# Fitting a nanobody to glycerol-3-phosphate cytidyltransferase

How do you grip a surface where greasy side chains lie right beside charged ones? Covering hydrocarbon usually pays, but stripping water from a charge is costly unless a partner is waiting. Our site on bacterial glycerol-3-phosphate cytidyltransferase poses that problem. Every structure and outcome here is computed, and nothing has been measured in a lab.

Here is the target: MKKYRVGYTTGVFDMFHVGHLNILRKAKEQCDYLIVGVSTDELVREYKNKTPIIPFEERSEIVRSIDCVDKVIPQVNRDKYEAWKELKFDVMFVGDDWKGKPLFMKVEDDFRKVGVEVVYFPYTKDTSSTILREKLSVL

And here is the starting nanobody: EVKLVESGGGLVQPGGSLRLSCAASGSISNFYVMGWYRQTPGKQRDLVADIFISGYTDYGDSVKGRFTISRDNTKNTVYLQMNSLKPEDTAVYYCYGLTLDMEDYWGQGTQVTVSS

Computed backbone of the complex, before any changes:
Amino acid sequence: MKKYRVGYTTGVFDMFHVGHLNILRKAKEQCDYLIVGVSTDELVREYKNKTPIIPFEERSEIVRSIDCVDKVIPQVNRDKYEAWKELKFDVMFVGDDWKGKPLFMKVEDDFRKVGVEVVYFPYTKDTSSTILREKLSVL
Amino acid sequence: EVKLVESGGGLVQPGGSLRLSCAASGSISNFYVMGWYRQTPGKQRDLVADIFISGYTDYGDSVKGRFTISRDNTKNTVYLQMNSLKPEDTAVYYCYGLTLDMEDYWGQGTQVTVSS
Repeated sequence: MKKYRVGYTTGVFDMFHVGHLNILRKAKEQCDYLIVGVSTDELVREYKNKTPIIPFEERSEIVRSIDCVDKVIPQVNRDKYEAWKELKFDVMFVGDDWKGKPLFMKVEDDFRKVGVEVVYFPYTKDTSSTILREKLSVL
Repeated sequence: EVKLVESGGGLVQPGGSLRLSCAASGSISNFYVMGWYRQTPGKQRDLVADIFISGYTDYGDSVKGRFTISRDNTKNTVYLQMNSLKPEDTAVYYCYGLTLDMEDYWGQGTQVTVSS
């Protein structure tokens, strides 16, 4: 038995690379069942005003093929509490660039009330899809 | 101890309907998710549909809009209503359950054949 039964994490996972894989592996080390929410193209357009390079269906298929991922669902909005009501996870894994920000302090408070822990992972922007897009744009 | 027993498979014509049932012999309240997978010879099992303890449902792309999963806690049973059946739906259908203790269980499977 690992520390948590059901874990949840979200991301765009555009142009999947080893940084994505490492985050998923670290999450799975802490939970018996890992659910990954993959952002839909529509969601990313709404809050980032950009379209992912790889379509949602293909990004989901790639993530579903990773052996440490137990379930992939579409992430259609950013409401973390609603996701919990649907999935009843015990832990949410988040990149540490969100730690201490007011939005996520609210998320931590709401989840504490229902016994859900928020765990932050080290994350650097150096391996992000943003960096890959920049490299592609100067080719 | 938990056993999952499928019923309702069989032969049906294209465009027809079938209703699969999976009865759990243990307490159904112990399942975090229950559902159905299907397998054709030489291929891996594919998700058809599942239903979480909360009532949240997920469907394989090829069955969306045609199949409906539901559960009846009073009968410890999960159902799969299959409408508008196609020859491509021919497979062995397996009931699946994952408990709150993260133990998985599989039924023995029931054959569904869609053929004229």

Numbering runs sequentially along each chain, without an antibody scheme. Every edit is to the binder, and each trial is compared with the parent, the best design so far.

## The loops facing target Y33 and E86

Trial 1 is Y32T, in CDR1, and the binder ends up with far worse predicted binding. The parent's tyrosine lies against target V6 and Y33, both on strands, and hydrogen-bonds to the backbone of target L87, in a helix. With threonine, the binder cannot be placed reliably. Presumably this short side chain cannot span that gap.

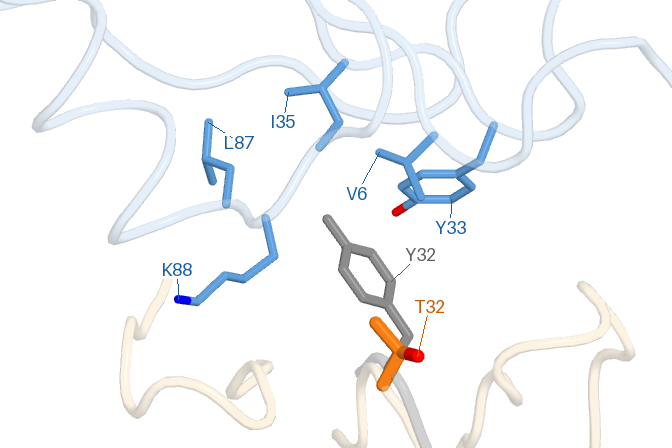
Y32T laid onto the parent's pose, with the old side chain gray, the new one orange, and target V6, Y33 and L87 blue. These views use one predicted model apiece and draw its polar contacts as dashes; some don't hold up in repeat predictions, and the text doesn't count them.

Trial 2 pairs S54R in CDR2 with L100I in CDR3, and the predicted effect on binding is unfavorable. Arginine still contacts target E86 and K88, but gives up serine's hydrogen bond to the E86 backbone and brings positive charge close to K88. Binder position 100 loses its backbone hydrogen bond to target R5, and binder Y56 comes off E86. Repulsion is a plausible culprit, though we cannot separate the edits.

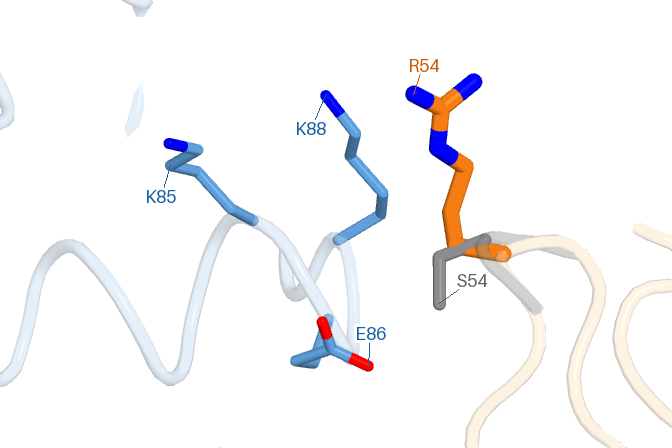
S54R beside target K85, E86 and K88.

Trial 3 is V33I, in CDR1, and our calculations indicate that it favors complex formation. Valine has no lasting contact with the target, whereas isoleucine, one carbon larger, reaches target Y33. That nonpolar contact seems to outweigh the packing lost between binder D58 and target K71, and between binder M102 and target R5. We carry V33I forward.

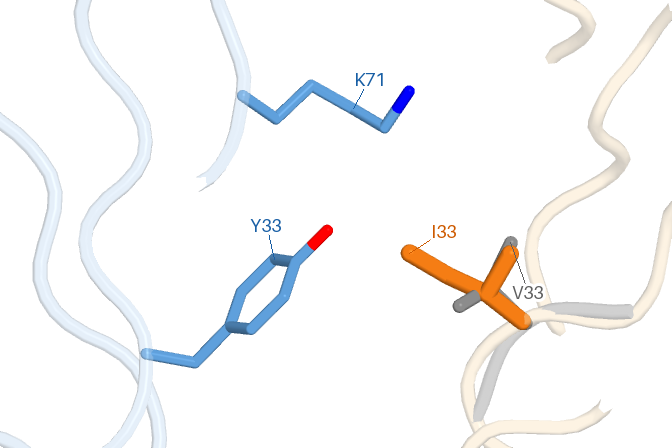
V33I with target Y33 and K71.

As for trial 4, Y32D, the binder is predicted to bind far worse. No dependable complex emerges. Aspartate lacks the ring that covers target V6 and Y33, and probably pays to bring a charge near them. Nor can its carboxylate donate a hydrogen bond as tyrosine's hydroxyl can.

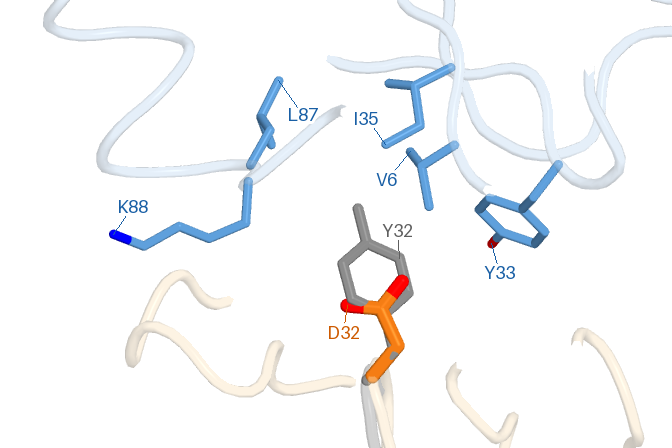
Y32D overlaid on the parent's pose, near target V6, Y33 and L87.

## Around target L87

Trial 5 makes Y56E in CDR2, and its computed effect on binding is strongly unfavorable. The parent's ring rests on target I73, E86 and L87. The variant's position is uncertain, but we can infer a mismatch: glutamate offers little to the hydrophobic residues and shares the charge of E86.

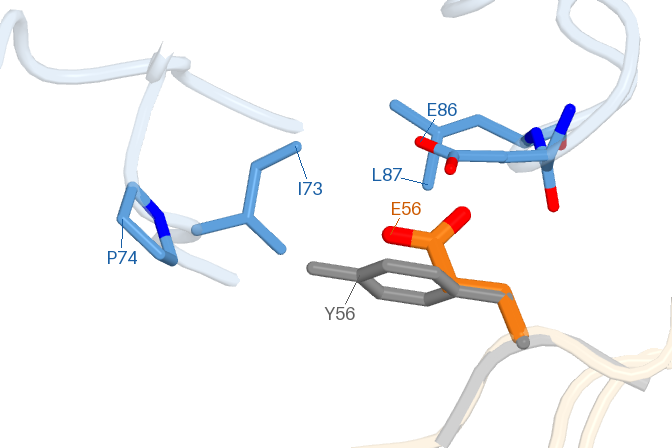
Y56E superimposed on the parent's pose, with target I73, E86 and L87.

Trial 6 repeats Y32T, now alongside binder I33, and the calculations say it strongly disfavors the complex. Again, no reliable arrangement appears. The neighboring isoleucine apparently cannot make up for tyrosine's contacts with target V6, Y33 and L87.

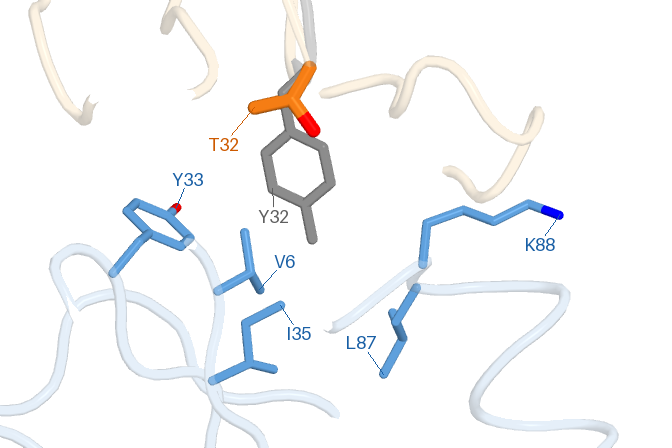
Y32T placed on the parent's pose, facing target V6, Y33 and L87.

With Y56R, trial 7, predicted binding ends up worse. Arginine keeps contact with target I73 and E86 and even forms a salt bridge with E86. But it no longer covers target L87, and binder D101 loses its salt bridge to target R5. Matching the charge looks more tolerable than glutamate, yet still a poor trade for an aromatic ring.

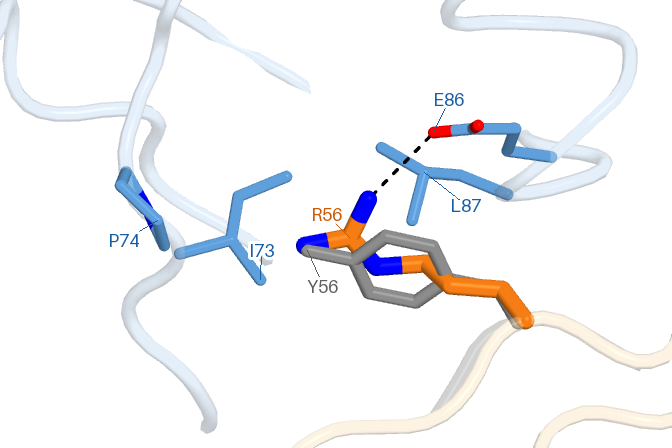
Y56R among target I73, P74, E86 and L87.

Trial 8 combines Y56F and L100K, with a favorable predicted effect on binding. Phenylalanine keeps the contacts with target I73, E86 and L87, so the hydroxyl appears dispensable. Target R5 loses its hydrogen bond to the backbone of binder position 100 and its salt bridge to binder D101, but regains contact with binder M102. These contacts do not clearly explain the gain, and neither edit can claim it alone. Both join the parent.

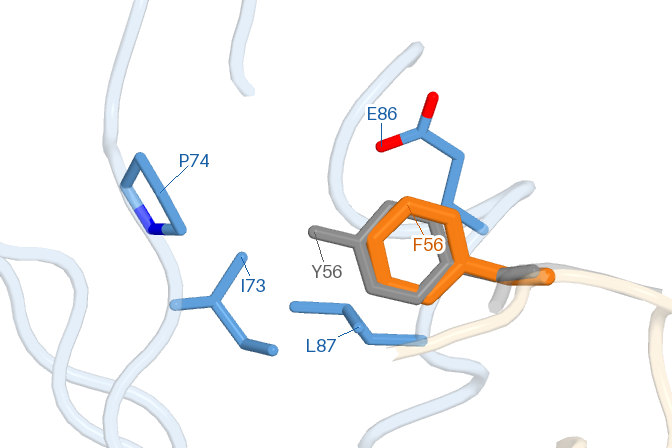
Y56F with target I73, P74, E86 and L87.

Trial 9 brings Y32L with S54N, and our calculations find complex formation heavily disfavored. There is no trustworthy structure to inspect. In the parent, binder Y32 and S54 hydrogen-bond to the target backbone at L87 and E86, respectively. Leucine's side chain cannot make such a bond, though asparagine may share the blame.

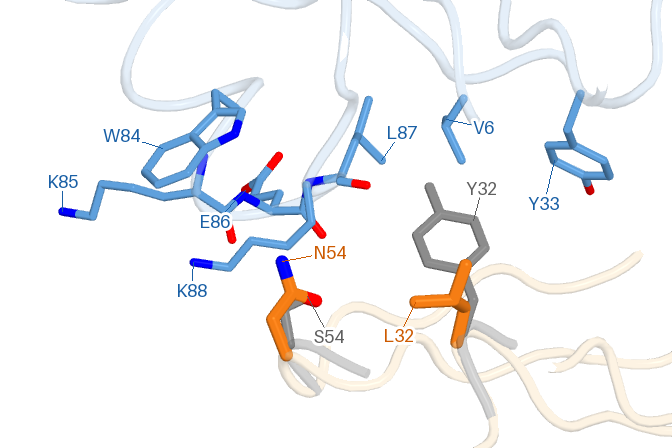
Y32L and S54N laid onto the parent's pose, near target V6, Y33, E86, L87 and K88.

## Across the site, from target R5 to K71

As for trial 10, with Y32W, K100W and D101Y, the binder is expected to bind far worse. Yet binder W32 keeps tyrosine's contacts and adds target I35. Binder W100 meets target K88 and hydrogen-bonds through its backbone to target R5, which position 101 still only grazes. Elsewhere, binder S54, D58 and M102 lose their packing against target K88, I73 and V6, respectively. Perhaps the added bulk disturbs the wider fit, but the contacts hardly explain so large a drop.

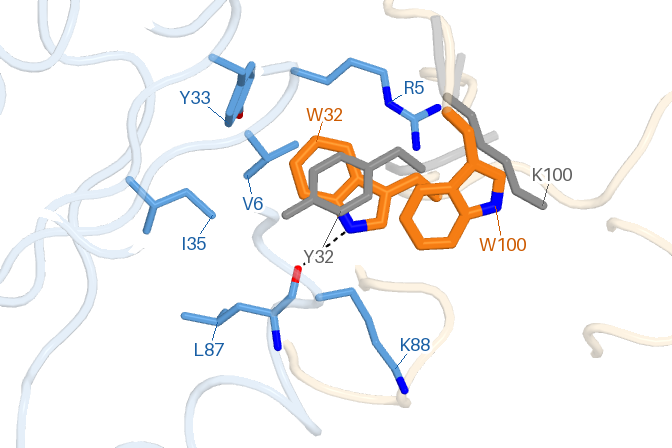
Y32W and K100W with target R5, V6, Y33, I35, L87 and K88.

Trial 11 makes I33F, D50P and K100R, and the modelled effect on binding is very unfavorable. The binder finds no convincing placement. Proline removes the CDR2 carboxylate that pairs with target K71 and may distort the backbone, while phenylalanine may crowd target Y33. We cannot tell which edit matters most.

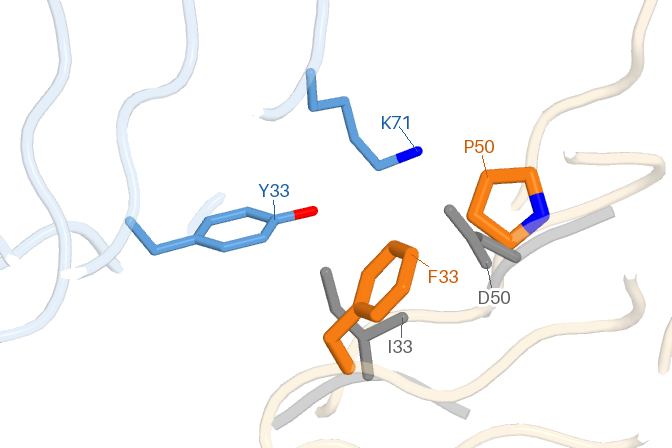
I33F and D50P overlaid on the parent's pose, beside target Y33 and K71.

Trial 12 combines S54G, T99S and E103R, which our calculations indicate favor the complex. Glycine gives up serine's hydrogen bond and only brushes target K85, E86 and K88, while binder D58 comes off target I73. Binder positions 99 and 103, in CDR3, make no persistent target contact before or after. Glycine might let CDR2 settle more comfortably, but the contacts leave the gain unexplained. All three edits go forward.

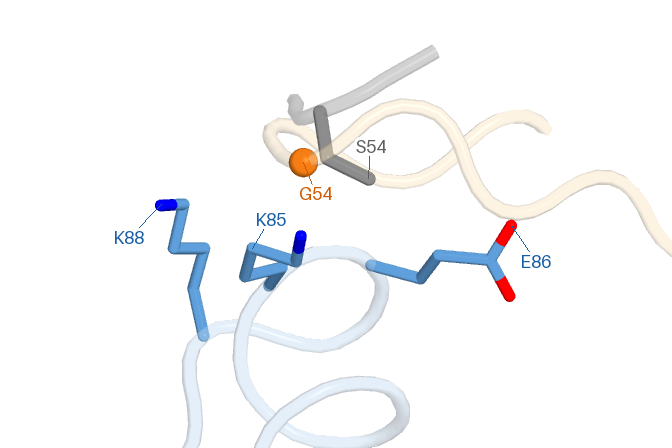
S54G next to target K85, E86 and K88.

With D58W and M102W, trial 13, predicted binding ends up far weaker. Binder W102 covers the same target residues as methionine: R5, V6, D32 and Y33. In CDR2, position 58 trades its salt bridge to target K71 for contact with target P74. Binder Y32 gains target I35, and the backbones of binder G54 and K100 gain hydrogen bonds to target E86 and R5. The lost charge pair may outweigh all that, although either tryptophan could simply fit poorly.

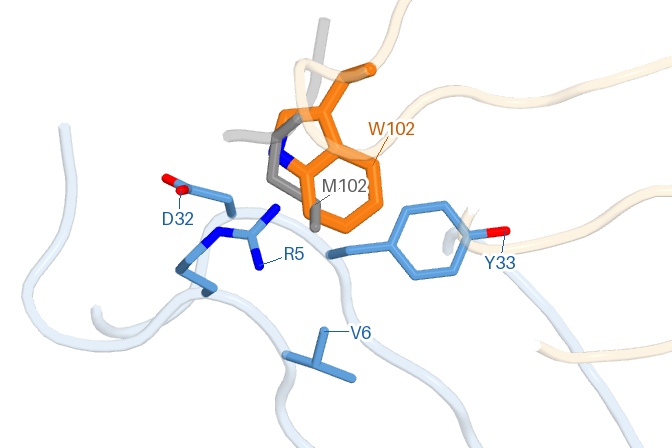
M102W against target R5, V6, D32 and Y33.

Trial 14 makes Y32Q, F56Y and L98V, and the computed effect on binding is sharply unfavorable. In this parent, binder Y32 rests against target V6, Y33, L87 and K88. Glutamine hydrogen-bonds to the L87 and K88 backbones but packs only against V6. In CDR3, valine loses leucine's contact with target Y33. Binder position 56 keeps its packing but loses a backbone hydrogen bond to target E86, while binder G54 gains one and binder F52 reaches target I35. Uncovering target Y33 is a plausible cost of the combination.

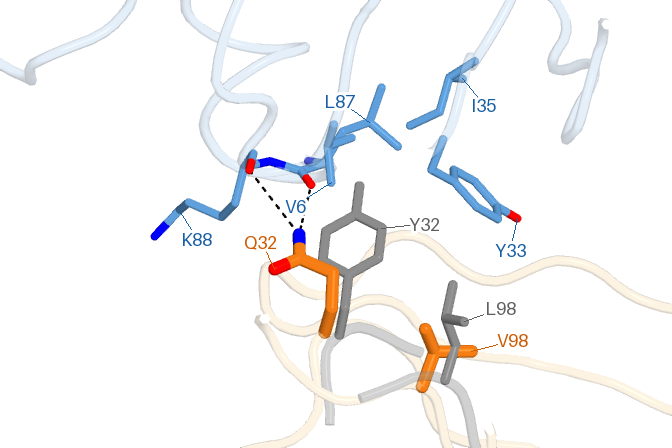
Y32Q and L98V with target V6, Y33, L87 and K88.

Trial 15 pairs Y32W with D50W, and the calculations weigh heavily against complex formation. The binder's placement is unresolved. Large rings replace both the tyrosine bonded to target L87 and the aspartate paired with target K71, so crowding and a lost salt bridge are both reasonable suspects.

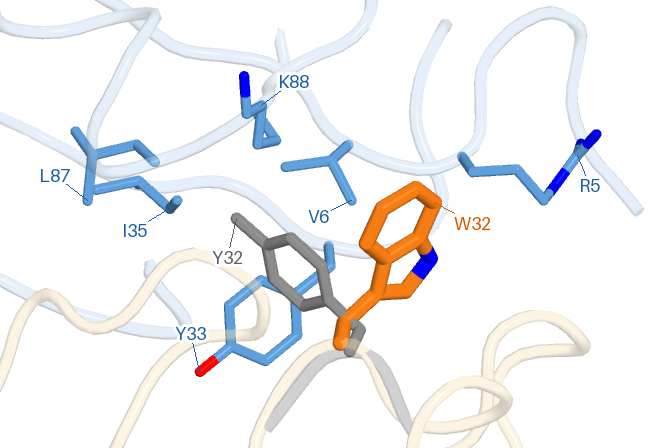
Y32W superimposed on the parent's pose, near target R5, V6, Y33 and L87.

## The whole interface

The best design comes from trial 12 and carries V33I, S54G, Y56F, T99S, L100K and E103R. It is predicted to bind far better than the start, with a confidently modelled interface.

Its sequence is: EVKLVESGGGLVQPGGSLRLSCAASGSISNFYIMGWYRQTPGKQRDLVADIFIGGFTDYGDSVKGRFTISRDNTKNTVYLQMNSLKPEDTAVYYCYGLSKDMRDYWGQGTQVTVSS

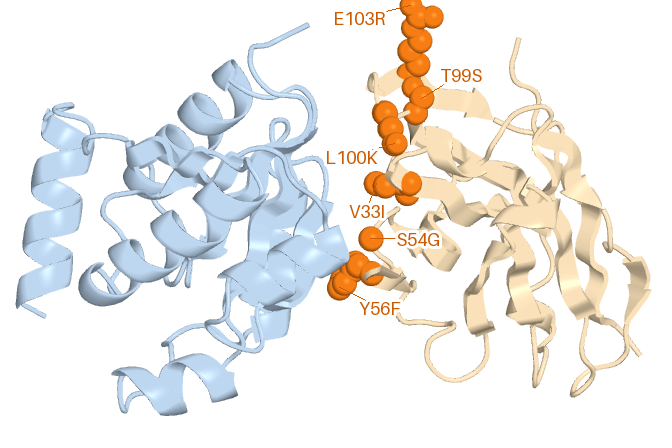
The final complex, with the target pale blue, the binder pale orange, and side chains that differ from the start as orange spheres.

So what does this target want? The predictions favor tyrosine at binder position 32, with a ring for target V6 and Y33 and a hydroxyl for the L87 backbone. Every variant replacing it fares far worse, though only threonine and aspartate are tested alone. Around target Y33, the favored design supplies nonpolar side chains at binder I33, L98 and M102. It covers target L87 with the aromatic rings of binder F52 and F56, and answers target K71 with the acids at binder D50 and D58.

The predictions also accept glycine at binder position 54 and lysine at 100, each as part of a combination. They argue against charge at binder position 56, and against combinations that add bulky rings while removing the acids facing target K71. Above all, they favor preserving the fit of the whole interface, since a new salt bridge or hydrogen bond can come with losses elsewhere.